# Reshaping a nanobody against a YolD-like protein

Our target was a YolD-like family protein from a Clostridiaceae bacterium: MKLERLITKGVQQNIPIEIQILLWNMQNKLRKQQKEINYLQVYRLEAIQKHLQLIEHTAEQPFYQMSYYCVVENAVTEKVYIIETDYHTKLVETMLLASEY

Our starting binder was this nanobody: QVQLVEYGGGSVQAGGYLRLSCVASGSVSRITLMGWYRQAPGKERELVASIFSASGIIYADSVKGRFTISRDNAKNTVYLQMNSLKPEDTAVYYCAATVGRRRRRAYWGQGTQVTVSS

The two are predicted to dock like this:
Amino acid sequence: MKLERLITKGVQQNIPIEIQILLWNMQNKLRKQQKEINYLQVYRLEAIQKHLQLIEHTAEQPFYQMSYYCVVENAVTEKVYIIETDYHTKLVETMLLASEY
Amino acid sequence: QVQLVEYGGGSVQAGGYLRLSCVASGSVSRITLMGWYRQAPGKERELVASIFSASGIIYADSVKGRFTISRDNAKNTVYLQMNSLKPEDTAVYYCAATVGRRRRRAYWGQGTQVTVSS
Repeated sequence: MKLERLITKGVQQNIPIEIQILLWNMQNKLRKQQKEINYLQVYRLEAIQKHLQLIEHTAEQPFYQMSYYCVVENAVTEKVYIIETDYHTKLVETMLLASEY
Repeated sequence: QVQLVEYGGGSVQAGGYLRLSCVASGSVSRITLMGWYRQAPGKERELVASIFSASGIIYADSVKGRFTISRDNAKNTVYLQMNSLKPEDTAVYYCAATVGRRRRRAYWGQGTQVTVSS
């Protein structure tokens, strides 16, 4: 089954590309560690300082929790989801702002 | 257990417009994502646009600025306004809607033909 990845207009406009790449990498790490994952993955982004980003990744059933501090060009404070959808011939992960859900 | 019915397909000349709609019915418990895909002869089915319940929108690059997706959550209906149509927009357009609690699964409509002639 193919995996396709999409972002919403809100993510494109509000989440720096450097941080988007970090979130996709954290999603990749999750899939290597868990065979089945929750369709809803929650990424809480907190700007600690201009260049210091906290990313808290959580999910339920199965439980998952990881946090990272990263040096970035422009930290942001946002709540982001990555949502899995099964289209039968492919699996789609969509990154969106929680407010867009 | 979800049925999707597309409306609004047809034939138009290049530069014209069409408005598609898709109504979901059946066992619809909180559809969260609805959208449109298209498939031209000899090509794979591709995303055109999709929209989440609140405001999250995705457009394919090939339709940005020409197509507008919208939805009416109370009616479980999604719309696609297609402006400035080009012959390369010719395809069968399929509605999709996702449902489910632990795994979001897409249901598909039967498709509606859109034909754009020069």

The site combined target strands carrying Leu6 to Ile7, Ile83 to Asp86, Thr94 and Leu96 with loop residues such as Thr8, Tyr39, Tyr87, His88 and Tyr101, and the helical Lys9 and Glu100. The nanobody's CDR2 lay near target Thr8 and Glu100, and its CDR3 ran alongside Asp86. Residues are numbered sequentially along each chain, without an antibody numbering scheme.

Every structure and binding change here came from a computer model that scored predicted interfaces, and nothing was measured. A script chose the replacements, applying each pair to the best design so far, which we will call the working design.

## 1. L33M + R101Y

We begin with L33M + R101Y, in CDR1 and CDR3, which greatly reduced predicted binding. Binder Leu33 had grazed target Thr85 and Tyr87, and methionine grazed only Tyr87. At binder position 101, both side chains just brushed target Tyr39. Binder Phe52 lost its packing on target Thr8, but new polar contacts appeared in CDR3, so the contacts did not explain so large a drop. We kept the starting design.

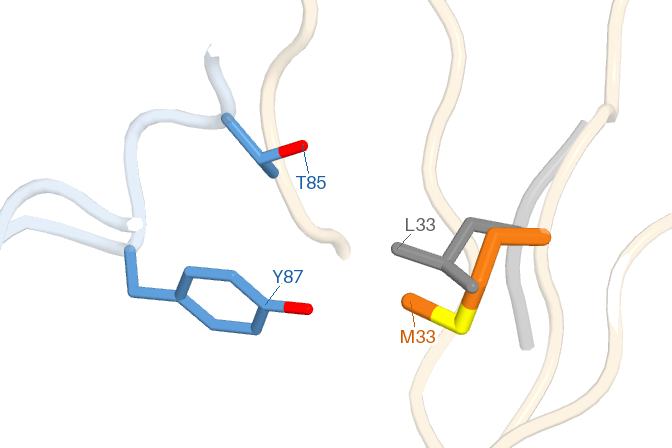
L33M beside target Thr85 and Tyr87, with the old side chain in gray, the new one in orange and target residues in blue. Each close-up shows one of several predicted models, with close polar atoms joined by dashes; the description keeps to bonds found in a majority of the models.

## 2. G56D + I58G

G56D + I58G, both in CDR2, gave a design far inferior by the score. Binder Gly56 had formed a backbone hydrogen bond with target Glu100, and binder Ile58 had rested on target Leu6 and Thr8. The variant could not be placed with confidence, so its contacts were unknown. An added negative charge near Glu100, the loss of a hydrophobic side chain, or both may have been responsible. Neither replacement was kept.

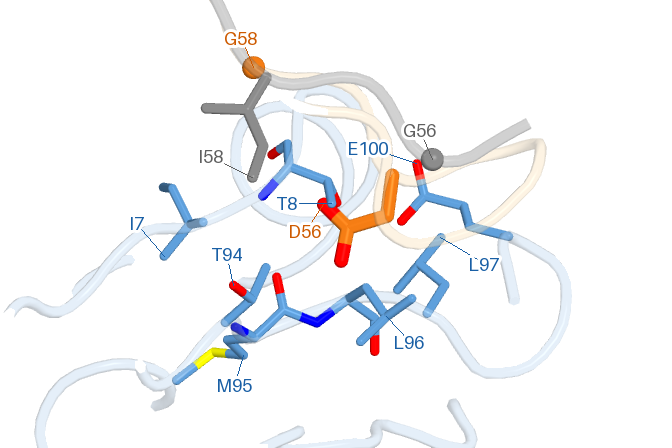
G56D + I58G laid onto the earlier pose, with target residues including Ile7, Thr8, Thr94, Leu96 and Glu100.

## 3. A54G + S55G

With A54G + S55G, also in CDR2, predicted binding improved. Binder Ala54 had packed on target Glu100 and bonded to the backbone of target Tyr101. Gly54 bonded to the backbone of Glu100 instead, and Gly55 kept the serine's bond to that residue. Glycine permits backbone angles that other residues resist, which may have helped the turn fit. Elsewhere, binder Arg104 gained hydrogen bonds to target Tyr39 and Tyr101, while binder Glu44 lost its salt bridge to target Lys2. This became the working design.

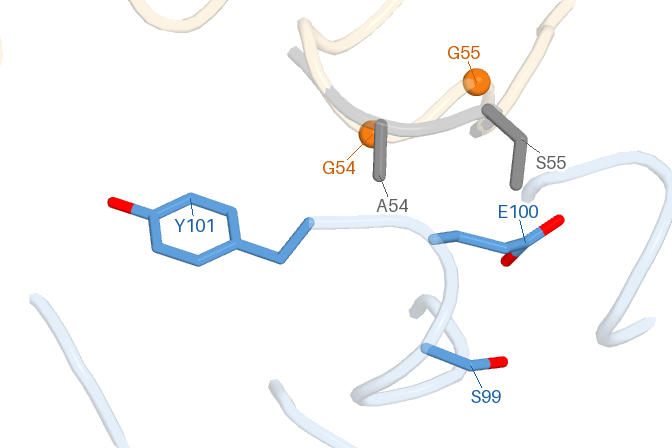
A54G + S55G beside target Ser99, Glu100 and Tyr101.

## 4. F52Y + I57F

Next came F52Y + I57F in CDR2, and predicted binding was sharply reduced. Binder Phe52 had nestled among target Thr8, Thr94, Leu96 and Tyr101, and tyrosine lost Thr8. Its hydroxyl may have been awkward in that largely nonpolar spot. Binder Phe57 kept the backbone bond to target Lys9 and added packing there, but binder Leu47 came away from target Leu6. The working design stayed as it was.

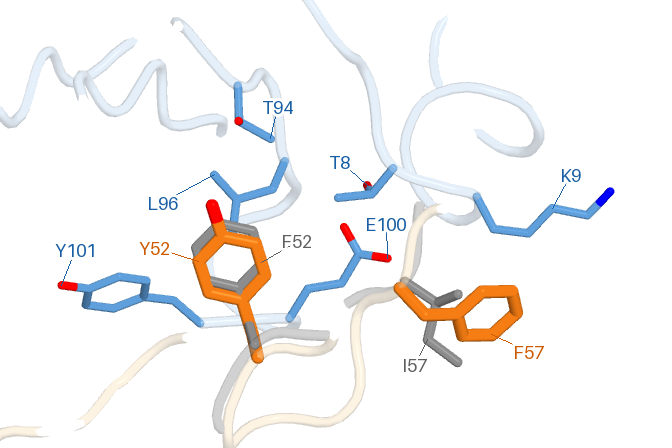
F52Y + I57F with target Thr8, Lys9, Thr94, Leu96, Glu100 and Tyr101.

## 5. G55S + R104G

G55S + R104G, spanning CDR2 and CDR3, proved much inferior by the score. The restored serine kept the backbone bond to target Glu100. Binder Gly104 likewise held the backbone of target Asp86, but lost the arginine's packing on target Tyr39 and its hydrogen bonds to Tyr39 and Tyr101. Stripping that side chain and loosening the loop plausibly hurt, though the serine may have contributed. Both were dropped.

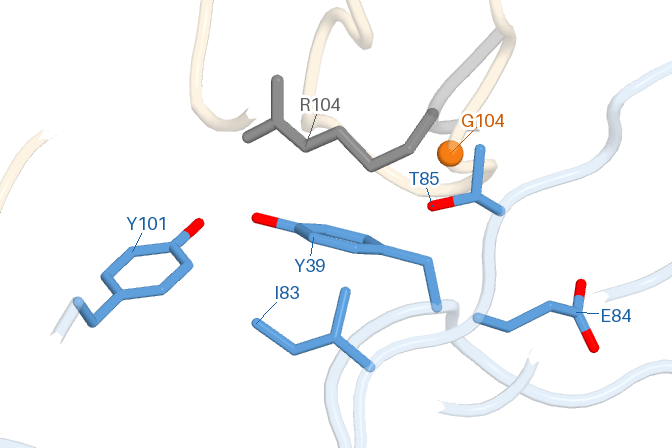
R104G with target Tyr39, Ile83, Glu84, Thr85 and Tyr101.

## 6. L33E + R104P

L33E + R104P, in CDR1 and CDR3, was superior by the score. Binder Pro104 also gave up the hydrogen bonds to the target tyrosines, yet it packed on Tyr39 and Thr85 and kept the backbone bond to Asp86. Its ring may have supplied both contact surface and stiffness, which glycine could not. Binder Glu33 only skimmed target Thr85 and Tyr87, as leucine had, and the salt bridge from binder Glu44 to target Lys2 returned. We could not divide the credit, and both replacements joined the working design.

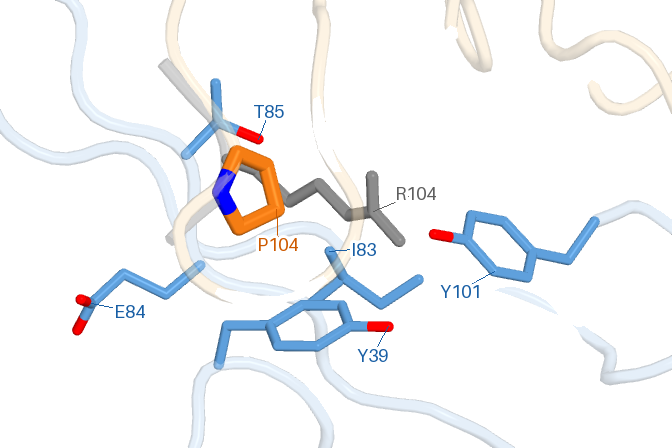
R104P with target Tyr39, Ile83, Glu84, Thr85 and Tyr101.

## 7. G55Y + A106Q

For G55Y + A106Q, in CDR2 and CDR3, predicted binding was heavily reduced. Binder Tyr55 lost the backbone bond to target Glu100. Binder Gln106 still packed on target Tyr87, but lacked the alanine's backbone bonds to Asp86 and His88. Framework residues Tyr37 and Leu47 also lost their packing on the target. The larger side chains may have kept the two backbones from approaching closely, and we carried neither forward.

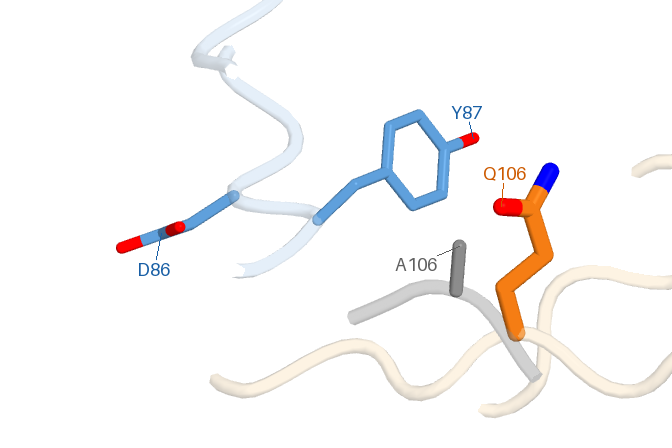
A106Q beside target Asp86 and Tyr87.

## 8. G100L + R105T

G100L + R105T, both in CDR3, improved predicted binding. Binder Gly100 had made no lasting contact, whereas leucine packed on target Tyr39, as binder Arg103 now did too. Binder Thr105, like the arginine before it, lay only loosely against target Thr85, Asp86 and His88. Covering an aromatic ring with a hydrophobic side chain was a plausible source of the gain, although leucine was not tested alone. The working design took on both replacements.

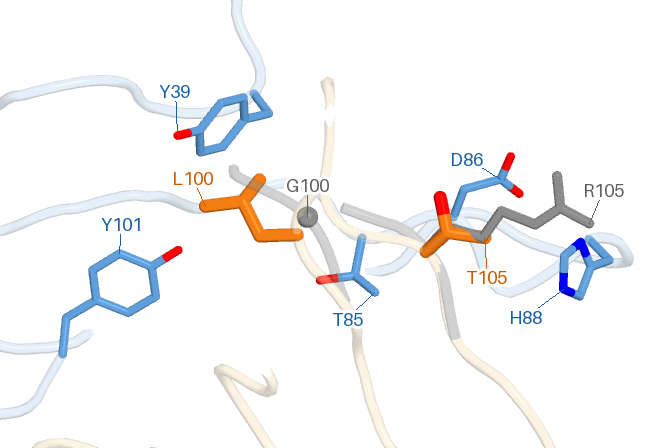
G100L + R105T with target Tyr39, Thr85, Asp86, His88 and Tyr101.

## 9. I57G + I58P

Back in CDR2, I57G + I58P was inferior by the score. Binder Gly57 lost the backbone bond to target Lys9. Binder Pro58 still packed on target Leu6 and Thr8, but traded Ile7 for Thr94. Isoleucine favors an extended backbone, whereas glycine and proline often disrupt one, so this stretch may have lost its shape. We retained both isoleucines.

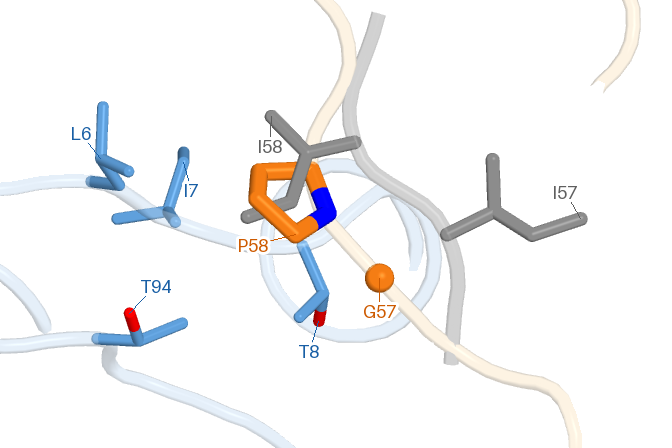
I57G + I58P with target Leu6, Ile7, Thr8 and Thr94.

## 10. F52N + A106N

F52N + A106N put asparagine into both CDR2 and CDR3, and predicted binding was drastically reduced. No reliable pose emerged. The replacements removed the binder's ring from beside target Leu96 and Tyr101, and enlarged the alanine whose backbone had held target Asp86 and His88. Either could have unsettled the interface, and both were discarded.

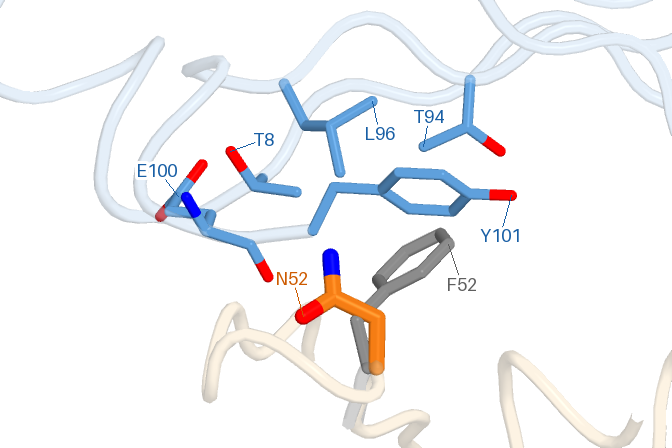
F52N laid onto the earlier pose, with target Thr8, Thr94, Leu96, Glu100 and Tyr101.

## 11. T98V + P104R

T98V + P104R, within CDR3, left predicted binding essentially unchanged. Binder Val98 packed on target Thr85 just as the similarly shaped threonine had. Binder Arg104 kept the proline's contacts, reached target Ile83 and Glu84, and hydrogen-bonded to Thr85 and Tyr101. Meanwhile, binder Thr32, Phe52 and Arg103 lost packing on target Tyr101, Thr8 and Tyr39, respectively. Gains and losses may have cancelled, and the working design stood.

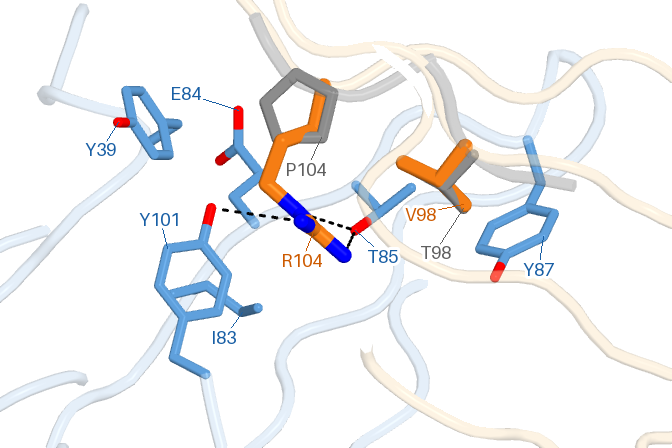
T98V + P104R with target Tyr39, Ile83, Glu84, Thr85, Tyr87 and Tyr101.

## 12. I57T + P104R

Pairing the same CDR3 replacement with one in CDR2, I57T + P104R came out far inferior by the score. Binder Thr57 kept the backbone bond to target Lys9. This time binder Arg104 formed a salt bridge with target Asp86, losing the backbone bond there and the packing on Tyr39 and Thr85. Since arginine had been tolerated in design 11, suspicion fell on the threonine or on the combination. Neither was adopted.

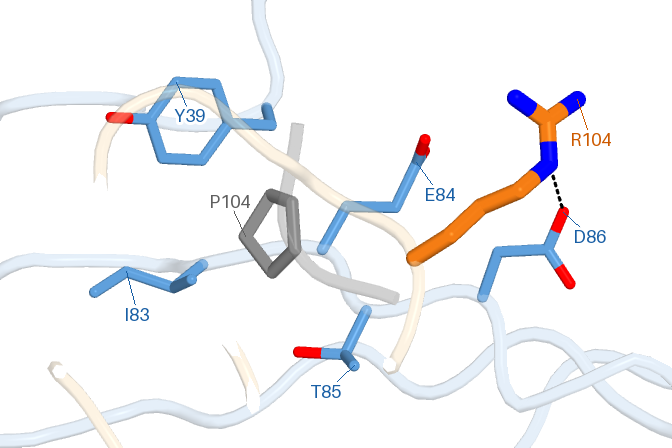
P104R with target Tyr39, Ile83, Glu84, Thr85 and Asp86.

## 13. A96V + R102G

After A96V + R102G in CDR3, predicted binding was about the same. Binder Val96 packed on target Tyr87, which alanine had only grazed. Binder Tyr37, however, exchanged its hydrogen bond to Tyr87 for contacts with target Lys90. Binder position 102 hardly met target Tyr39 with either residue, suggesting that its arginine offered little. We stayed with the working design.

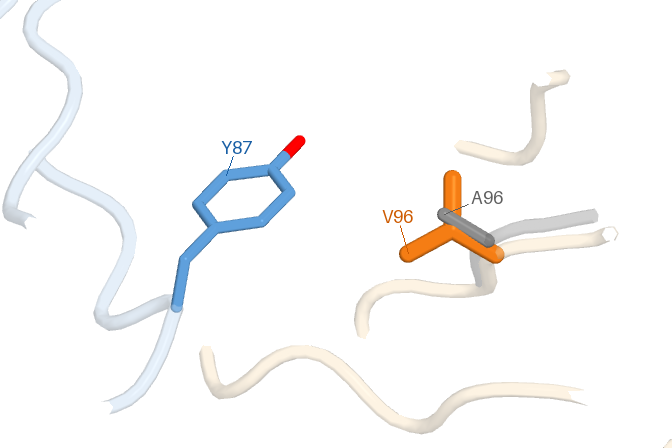
A96V beside target Tyr87.

## 14. G55S + P104R

G55S + P104R, in CDR2 and CDR3, reduced predicted binding. Binder Arg104 made the same contacts as in design 11, but binder Ser55 lost the backbone bond to target Glu100. That comparison pointed toward the serine, though design 11 had also carried Val98. Serine had held this bond in earlier designs, so glycine may simply have made the fit easier. The pair was set aside.

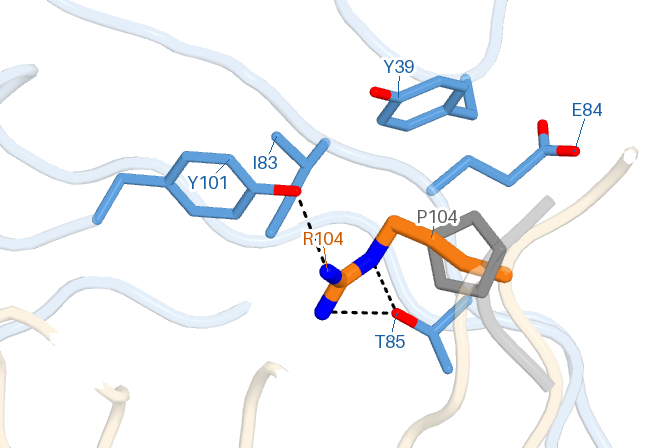
P104R with target Tyr39, Ile83, Glu84, Thr85 and Tyr101.

## 15. F52L + I57R

The CDR2 pair F52L + I57R was inferior by the score. Binder Leu52 packed on target Leu96 but no longer on Thr8, Thr94 or Tyr101, suggesting that a smaller hydrophobic group could not span the patch. Binder Arg57 preserved the backbone bond to target Lys9, while binder Gly55 lost its bond to target Glu100. We kept neither replacement.

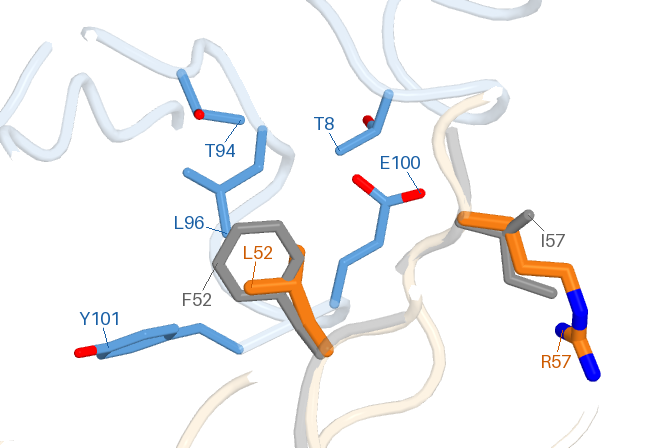
F52L + I57R with target Thr8, Thr94, Leu96, Glu100 and Tyr101.

## 16. E33H + I57K

With E33H + I57K, in CDR1 and CDR2, predicted binding was reduced. Binder His33 gained packing on target Thr85, and binder Lys57 kept the backbone bond to target Lys9. Binder Thr32 and Phe52 lost packing on target Tyr101 and Thr8, respectively. The replaced residues' own contacts did not account for the decline, and the working design was unaltered.

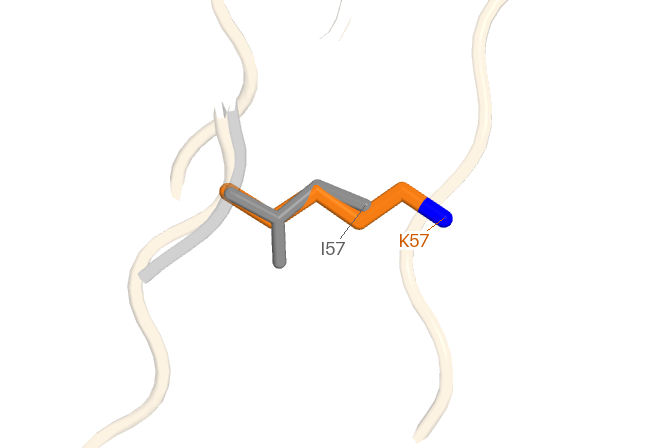
I57K, with no target residue near enough to be drawn.

## What this target wanted

Design 8 was the best overall. It carried L33E + A54G + S55G + G100L + R104P + R105T, had a confidently modelled interface, and was far superior to the start by the score.

Its sequence was: QVQLVEYGGGSVQAGGYLRLSCVASGSVSRITEMGWYRQAPGKERELVASIFSGGGIIYADSVKGRFTISRDNAKNTVYLQMNSLKPEDTAVYYCAATVLRRRPTAYWGQGTQVTVSS

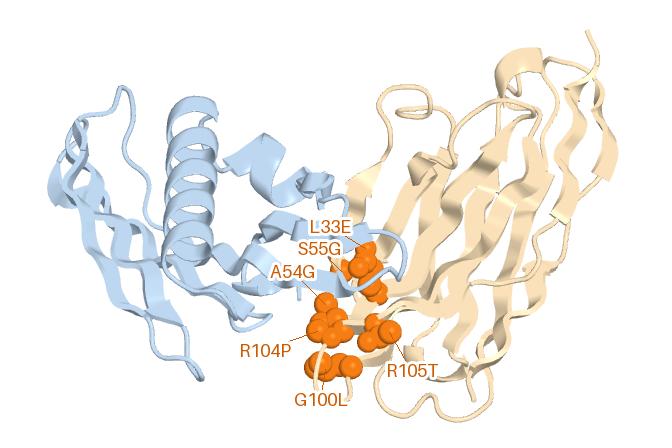
The final complex, with the target in pale blue, the binder in pale orange and side chains that differ from the start as orange spheres.

Because replacements came in pairs, our lessons about single positions remained inferences. In CDR2, the predictions favored glycines at binder positions 54 to 56, with the latter two bonding to the backbone of target Glu100. They favored Phe52 across target Thr8, Thr94, Leu96 and Tyr101, and Ile58 against Leu6, Ile7 and Thr8. Binder Ile57 bonded to target Lys9 through its backbone, yet every design that replaced it fared worse, even when that bond survived.

In CDR3, the predictions favored hydrophobic Leu100 on target Tyr39 and compact Pro104 on Tyr39 and Thr85, with arginine at 104 tolerated in one pairing. Binder Arg103 supplied a salt bridge to target Asp86. Small Ala106 bonded through its backbone to Asp86 and His88, and joined framework Tyr37 and Trp108 around target Tyr87.

The predictions disfavored designs with larger residues at binder positions 55, 56 or 106, a smaller or more polar residue at 52, or glycine at 57, 58 or 104. Above all, they favored close backbone contact at target Glu100 and Asp86, supported by well-fitted nonpolar side chains.